Interviewer: How does a binder cover a patch of methionines, leucines and a tryptophan while accommodating the charges around it? That is the problem posed by this site on a VOC family protein from Tessaracoccus.

The target sequence, possibly one domain of the protein, is: MRLTTTLWFATEAEQAAARYVEVFGGAAPQIHRGPDGSALVVEFTVLGCHFTAMNGARVAPSEAISFQVPCDTQEQIDTFSDALIGEAGEQQACGWLRDQFGISWQILPAELPTLMADPDWGPHVMKELLTMRRIELRRLLAAGHVE

The starting 94-residue minibinder is: RRRRGMTPEELEEEAAELFEEIGDLVAALAEADDDGSELQERIVDLFVDLNEVDPTRGRLNARLLFAFPQYSPKSRRKFARLRDRYNERMRRLR

Modelled complex:
């Protein structure tokens, strides 16, 4: 048994699915088209998670739901963030972003829970993180006294 | 009054100052030997100010602060109280 997440867009389902697979890797999306050639349902898998993308939404996505992507390197953080934001998205606080299709993500270091848990340096890691928009791993490592 | 007539650059500078002060007080709260009631109230006051200057950053920073309570067991209770004070204050301001 597996969970499938449905993403509901106004018109961008095919473009969004293609972008997410381009960014994170995976097989090409499976597109089910209607008689006029438009995409009715788009199925894809990224990061081991199953998605369906559909068009016809009359509501915008809410930041109440977001996807966390743990990254090992600053290069991954920057690459994923830039690609998701594109021209129409927005870098927000503390690694959160709204991507070019309106979906919310948090792009963050995989080490962050460990850094925050340090009894001596965790509060200093938090202080640094509170000032950031895109997370800068080197600053968090320095605040956590990790080489 | 604080937001009236301020440029985007002045608003960003004000937000930066508020973030620095919040961060210092959060670190102090984590290390405090008492229950941290004065620090908790001060931090909530600063978040109210921050929400007036930059509501999106204020909301997301509060989410961060309460989503990752990775401190020692003694500080967890202080941060739970901080969260409760923040939520009560936001409810009253609506």
């Amino acid at each position: 048994m597996r969970l499938t997440t449905t993403l509901w867009f106004a018109t961008e389902a095919e473009q969004a699915a293609a972008r997410y697979v381009e960014v994170f890797g995976g097989a090409a999306p499976q597109i089910h088209r209607g008689p006029d050639g438009s995409a009715l349902v788009v199925e894809f898998t990224v990061l081991g998670c199953h998605f369906t993308a559909m068009n016809g939404a009359r509501v915008a996505p809410s930041e109440a739901i977001s996807f966390q992507v743990p990254c090992d390197t600053q290069e991954q953080i920057d690459t994923f963030s830039d690609a998701l934001i594109g021209e129409a998205g927005e870098q927000q606080a503390c690694g959160w972003l709204r991507d070019q299709f309106g979906i919310s993500w948090q792009i963050l270091p995989a080490e962050l829970p460990t850094l925050m848990a340090d009894p001596d340096w965790g509060p200093h890691v938090m202080k640094e993180l509170l000032t950031m928009r895109r997370i800068e791993l080197r600053r968090l490592l320095a605040a956590g006294h990790v080489e | 009054r604080r937001r009236r007539g301020m440029t985007p650059e002045e608003l960003e500078e004000e937000a930066a100052e508020l973030f620095e002060e919040i961060g210092d007080l959060v670190a102090a709260l984590a290390e405090a030997d008492d229950d941290g009631s004065e620090l908790q109230e001060r931090i909530v006051d600063l978040f109210v100010d921050l929400n007036e200057v930059d509501p999106t950053r204020g909301r997301l920073n509060a989410r961060l602060l309460f989503a990752f309570p990775q401190y020692s067991p003694k500080s967890r209770r202080k941060f739970a109280r901080l969260r409760d004070r923040y939520n009560e204050r936001m409810r009253r301001l609506r």

Designer: All structures and outcomes here are computed, and none is confirmed by experiment. Each variant mutates the binder and is compared with the running best.

Interviewer: What does Ser72Phe do, in the loop after helix 3?

Designer: Predicted binding is unchanged. Serine has no stable partner, while phenylalanine meets target Pro123 and Met126, and binder Tyr71 reaches target Pro113. The added contacts bring no clear benefit, so serine stays.

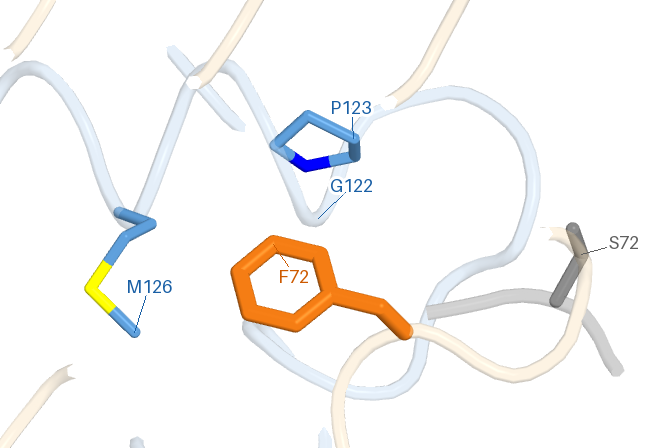
Ser72Phe near target Gly122, Pro123 and Met126, with the old binder overlaid on the new pose, the old side chain gray, the new orange and target residues blue. Each close-up shows one of several predicted models, with close polar atoms joined by dashes; the discussion ignores those that don't recur across predictions.

Interviewer: And Leu65Phe, in helix 3?

Designer: It is predicted to be very harmful. Leucine rests against target Met126, and with phenylalanine the binder cannot be placed reliably. The ring may be too bulky here.

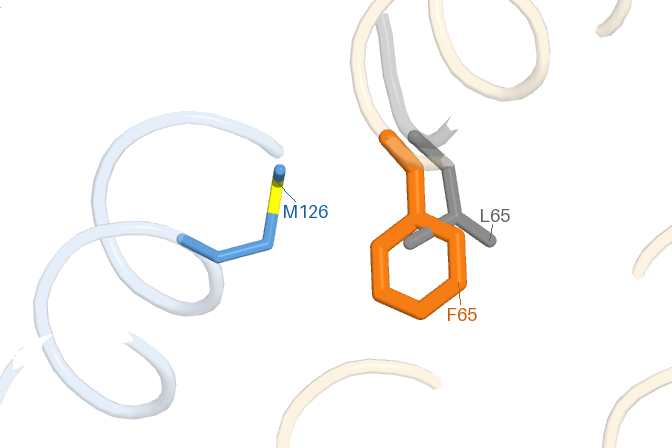
Leu65Phe beside target Met126.

Interviewer: What about Leu64Phe with Tyr71Asp, both in helix 3?

Designer: Predicted binding is reduced. Position 64 keeps target Cys94 and Leu129 but trades Trp96 and Met126 for Leu108 and Leu112. Tyrosine grazes target Met116 and Met126, whereas aspartate only brushes Pro119. Either added bulk or added charge could be responsible.

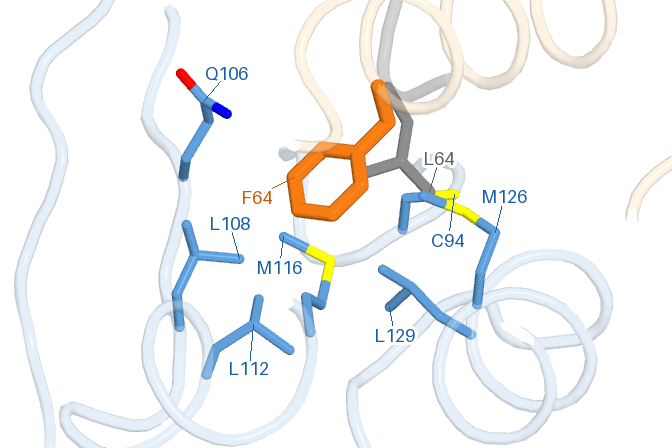
Leu64Phe among target Cys94, Leu108, Leu112 and Leu129.

Interviewer: And Tyr71Ile alone?

Designer: The predicted effect is strongly negative, and no trustworthy arrangement of the complex emerges. Tyrosine's light contacts do not explain so large a loss. The start remains the running best.

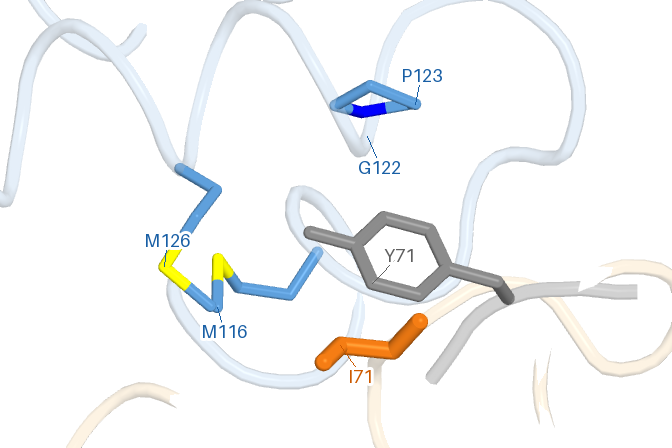
Tyr71Ile near target Met116, Gly122, Pro123 and Met126.

Interviewer: How does Leu64Thr fare?

Designer: Predicted binding is greatly improved, making this the running best. Threonine keeps target Cys94 and Leu129 and gives up Trp96 and Met126, while binder Phe68 gains target Leu112. A smaller side chain may let helix 3 settle more comfortably.

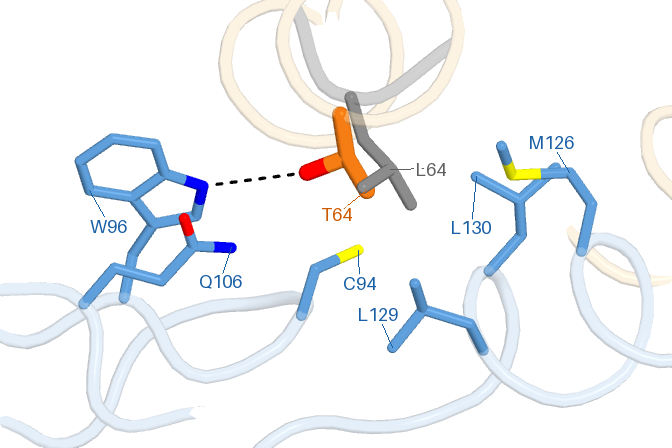
Leu64Thr among target Cys94, Trp96, Met126 and Leu129.

Interviewer: What about Phe19Ile, in helix 1?

Designer: It is far superior by the score and is carried forward. Phenylalanine lies against target Thr131, while isoleucine reaches Leu130 as well. Its compact, branched shape probably fits this part of the target helix better.

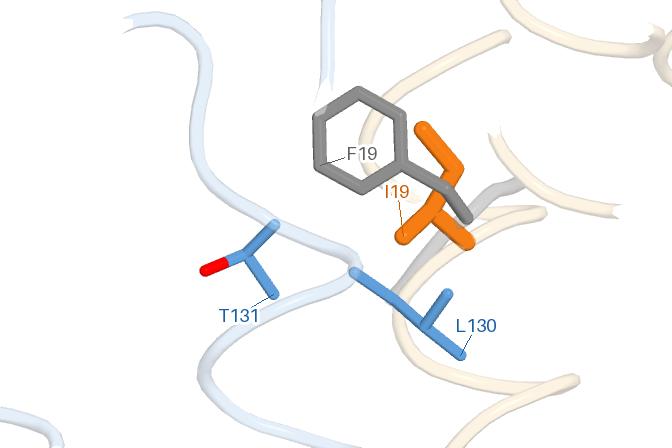
Phe19Ile beside target Leu130 and Thr131.

Interviewer: And Arg92Glu, in helix 4?

Designer: It is predicted to be harmless, but is not kept. Neither residue engages the target consistently, which may be why reversing the charge matters little. Elsewhere, binder Tyr71 picks up target Gly122.

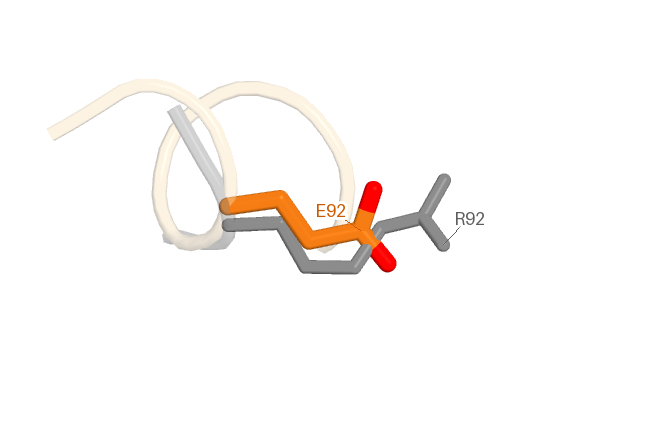
Arg92Glu, with no target residue close enough to draw.

Interviewer: What does Phe68Gln do, in helix 3?

Designer: Predicted binding is about the same, so phenylalanine stays. Glutamine loses target Leu112 but retains Met116 and Met126, suggesting that its methylene groups supply enough packing without a ring.

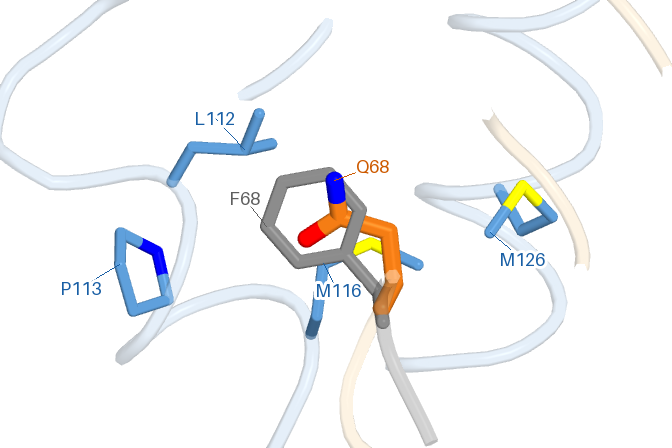
Phe68Gln near target Leu112, Met116 and Met126.

Interviewer: Suppose Pro69Ser, in helix 3, accompanies Ser72Phe?

Designer: The pair is predicted to be helpful and joins the running best. Proline has no lasting contact, and its replacement just grazes target Met126. The previously unengaged position 72 now covers target Met116, Gly122, Pro123 and Met126. Binder Tyr71 gains target Pro113 and Met116, while binder Phe68 exchanges target Met126 for Leu108.

Removing proline may help the ring settle. However, Ser72Phe alone is neutral in an earlier background and Pro69Ser never appears alone, so neither can take the credit.

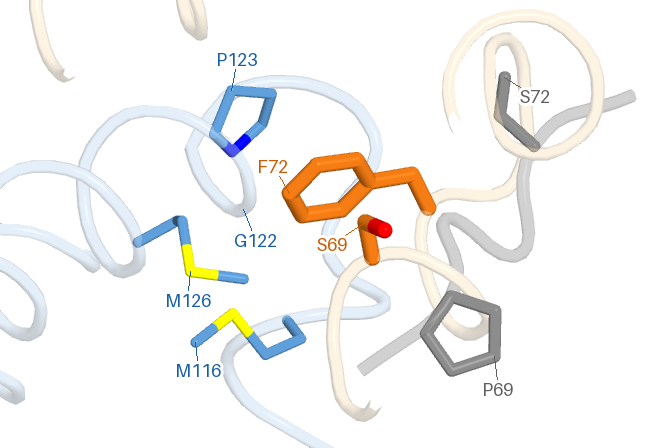
Ser72Phe and Pro69Ser near target Met116, Gly122, Pro123 and Met126, with the old binder overlaid on the new pose.

Interviewer: How about Leu60Glu with Phe68Val, both in helix 3?

Designer: Predicted binding is sharply reduced, and the pair is dropped. Leucine sits against target Gln92 and Trp96. Glutamate keeps Gln92 but leaves the tryptophan, touching Ala93 and hydrogen bonding to its backbone. Valine keeps target Met116 but swaps Leu108 and Leu112 for Met126 and Leu129. Binder Arg63 also moves a hydrogen bond from the backbone of target Glu63 to target Gln92. Replacing hydrophobic cover with a charge could be costly, though the valine may matter too.

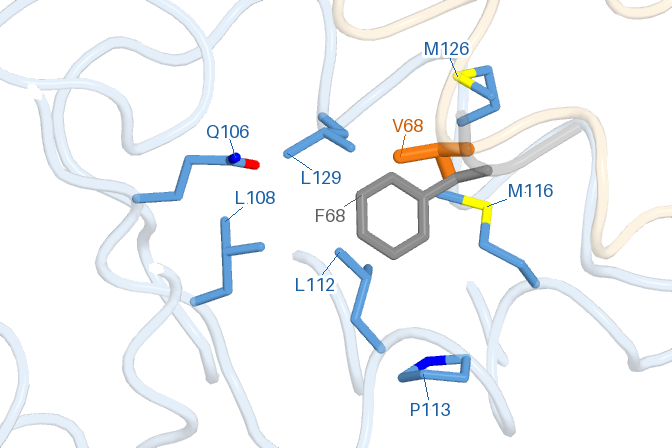
Phe68Val among target Leu108, Leu112, Met116, Met126 and Leu129.

Interviewer: And the loop mutation Asp54Tyr?

Designer: The predicted effect is neutral, so aspartate stays. A faint contact with target Arg133 becomes a hydrogen bond, which may be worth little in competition with water.

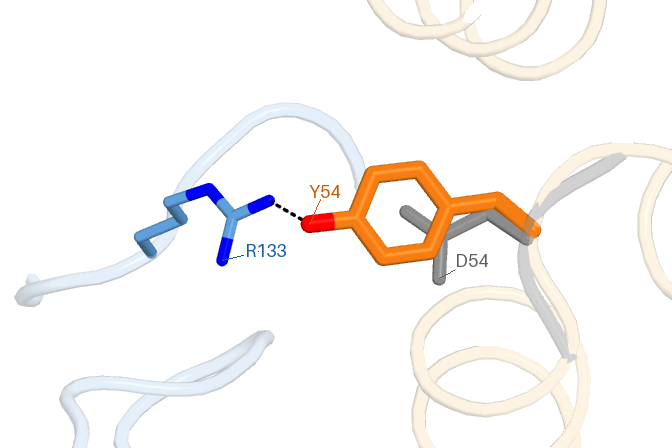
Asp54Tyr beside target Arg133.

Interviewer: What happens with Glu20Trp, in helix 1?

Designer: It is level by the score and is not adopted. Glutamate only skims target Lys127 and Thr131, whereas tryptophan leans on both. Covering these polar residues apparently adds little.

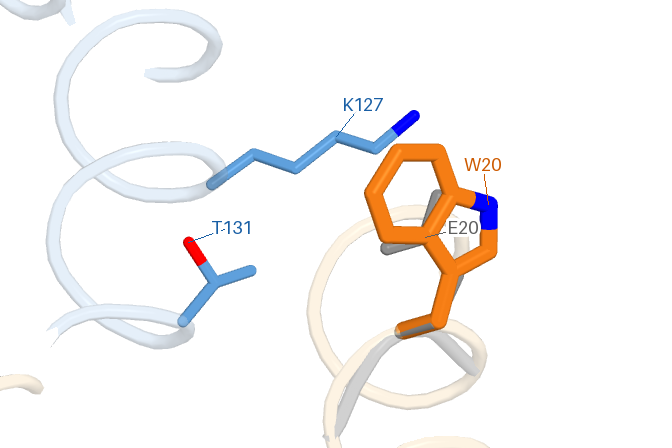
Glu20Trp beside target Lys127 and Thr131.

Interviewer: And Glu20Trp together with Phe72Tyr?

Designer: Predicted binding is again unchanged, and neither is kept. Tryptophan now rests only on target Lys127. Tyrosine preserves all of phenylalanine's partners, so there seems to be room for a hydroxyl.

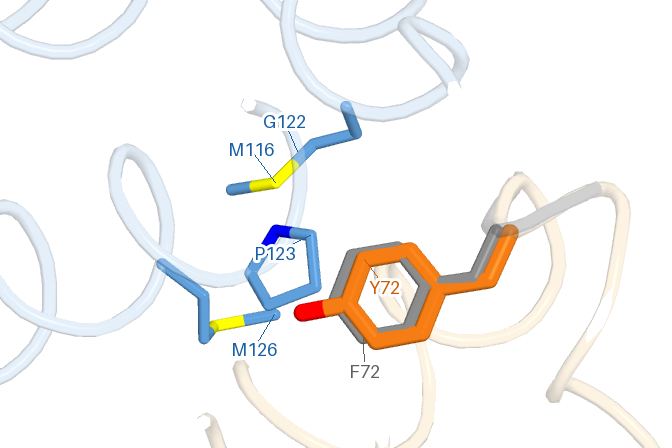
Phe72Tyr near target Met116, Gly122, Pro123 and Met126.

Interviewer: What about Arg63Gln with Phe68Gln, along helix 3?

Designer: Together they are predicted to be harmless, leaving the running best in place. Binder position 63 loses its salt bridge and backbone hydrogen bond to target Glu63 but still lies against Trp96. Position 68 loses target Leu108 and keeps Leu112 and Met116. Those polar links appear dispensable, at least in this pairing.

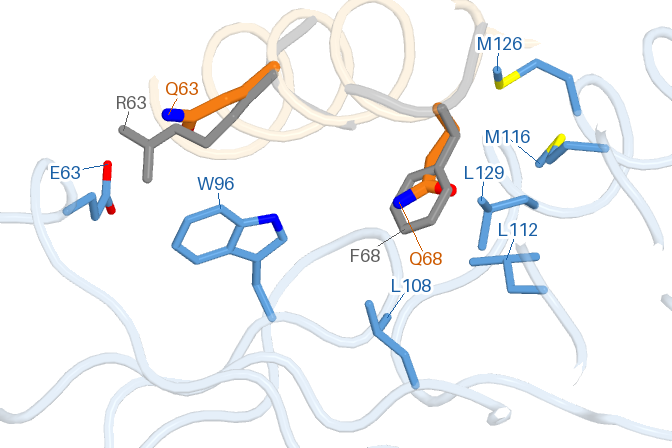
Phe68Gln and Arg63Gln with target Glu63, Trp96, Leu108, Leu112 and Met116.

Interviewer: How does Asn61Ser, in helix 3, fare with Phe72Met?

Designer: The variant roughly ties by the score and is not retained. Asparagine touches target Leu130 and hydrogen bonds to its backbone, while serine merely brushes Ala93, Cys94 and Leu130. Methionine holds target Met116 and Pro123 but releases Gly122 and Met126. Binder Ile19, Tyr71 and Pro73 also lose target Thr131, Met116 and Pro119, respectively. The contacts do not explain why these losses cost so little.

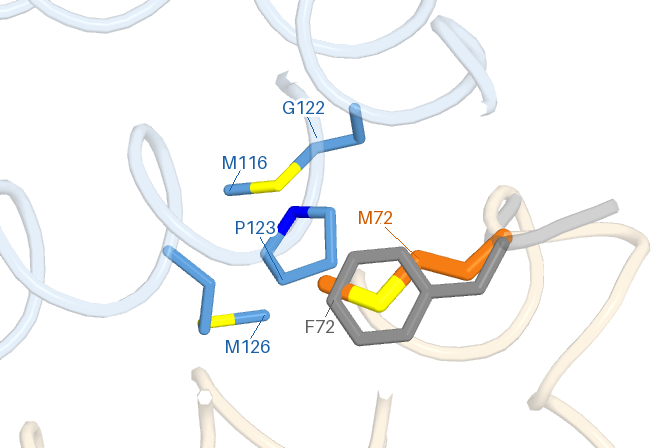
Phe72Met near target Met116, Gly122, Pro123 and Met126.

Interviewer: And Asp24Leu, in helix 1?

Designer: Predicted binding is unchanged, and aspartate stays. Its salt bridge with target Lys127 gives way to packing against the same lysine, whose long hydrocarbon stem may offer compensation.

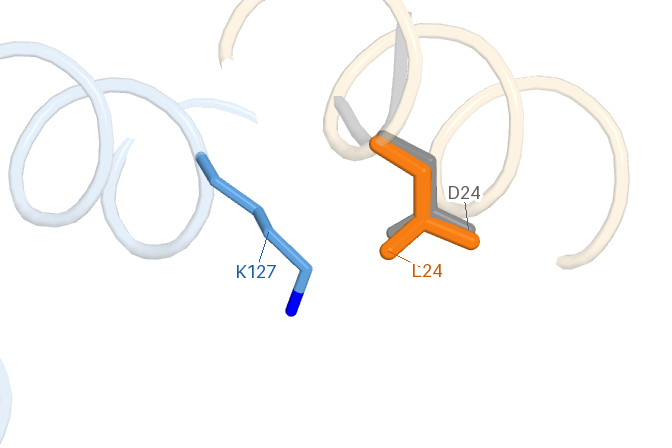
Asp24Leu beside target Lys127.

Interviewer: Which design is best overall?

Designer: The one carrying Phe19Ile, Leu64Thr, Pro69Ser and Ser72Phe. Its predicted binding is greatly improved over the start, and its interface is modelled with confidence.

Its sequence is: RRRRGMTPEELEEEAAELIEEIGDLVAALAEADDDGSELQERIVDLFVDLNEVDPTRGRLNARTLFAFSQYFPKSRRKFARLRDRYNERMRRLR

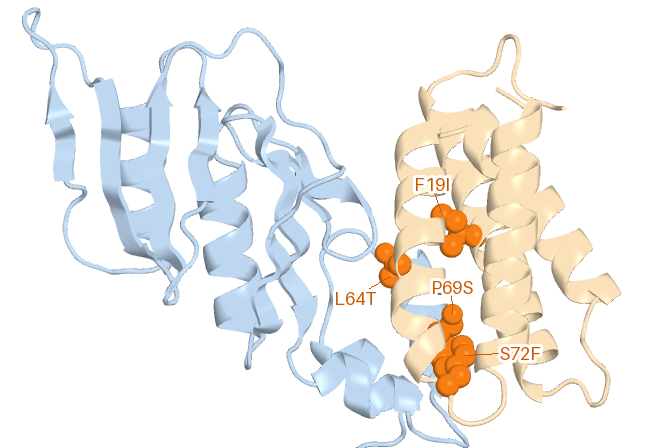
The whole final complex, with the target pale blue, the binder pale orange and side chains that differ from the start as orange spheres.

Interviewer: What does this target want from a binder?

Designer: The predictions favor well-fitted packing from helix 3, supported by helix 1. They prefer a small threonine at binder position 64 against target Cys94 and Leu129, isoleucine at 19 against Leu130 and Thr131, and leucine at 65 against Met126. They also favor keeping binder Tyr71 and pairing Ser69 with a large, mostly nonpolar residue at 72, facing target Met116 and Pro123.

Binder position 68 accepts phenylalanine or glutamine, the salt bridges from 24 and 63 appear replaceable, and rings at 20 or 54 add little. The predictions argue against phenylalanine at 65, isoleucine at 71, and two pairs whose members cannot be blamed separately: Phe64 with Asp71, and Glu60 with Val68.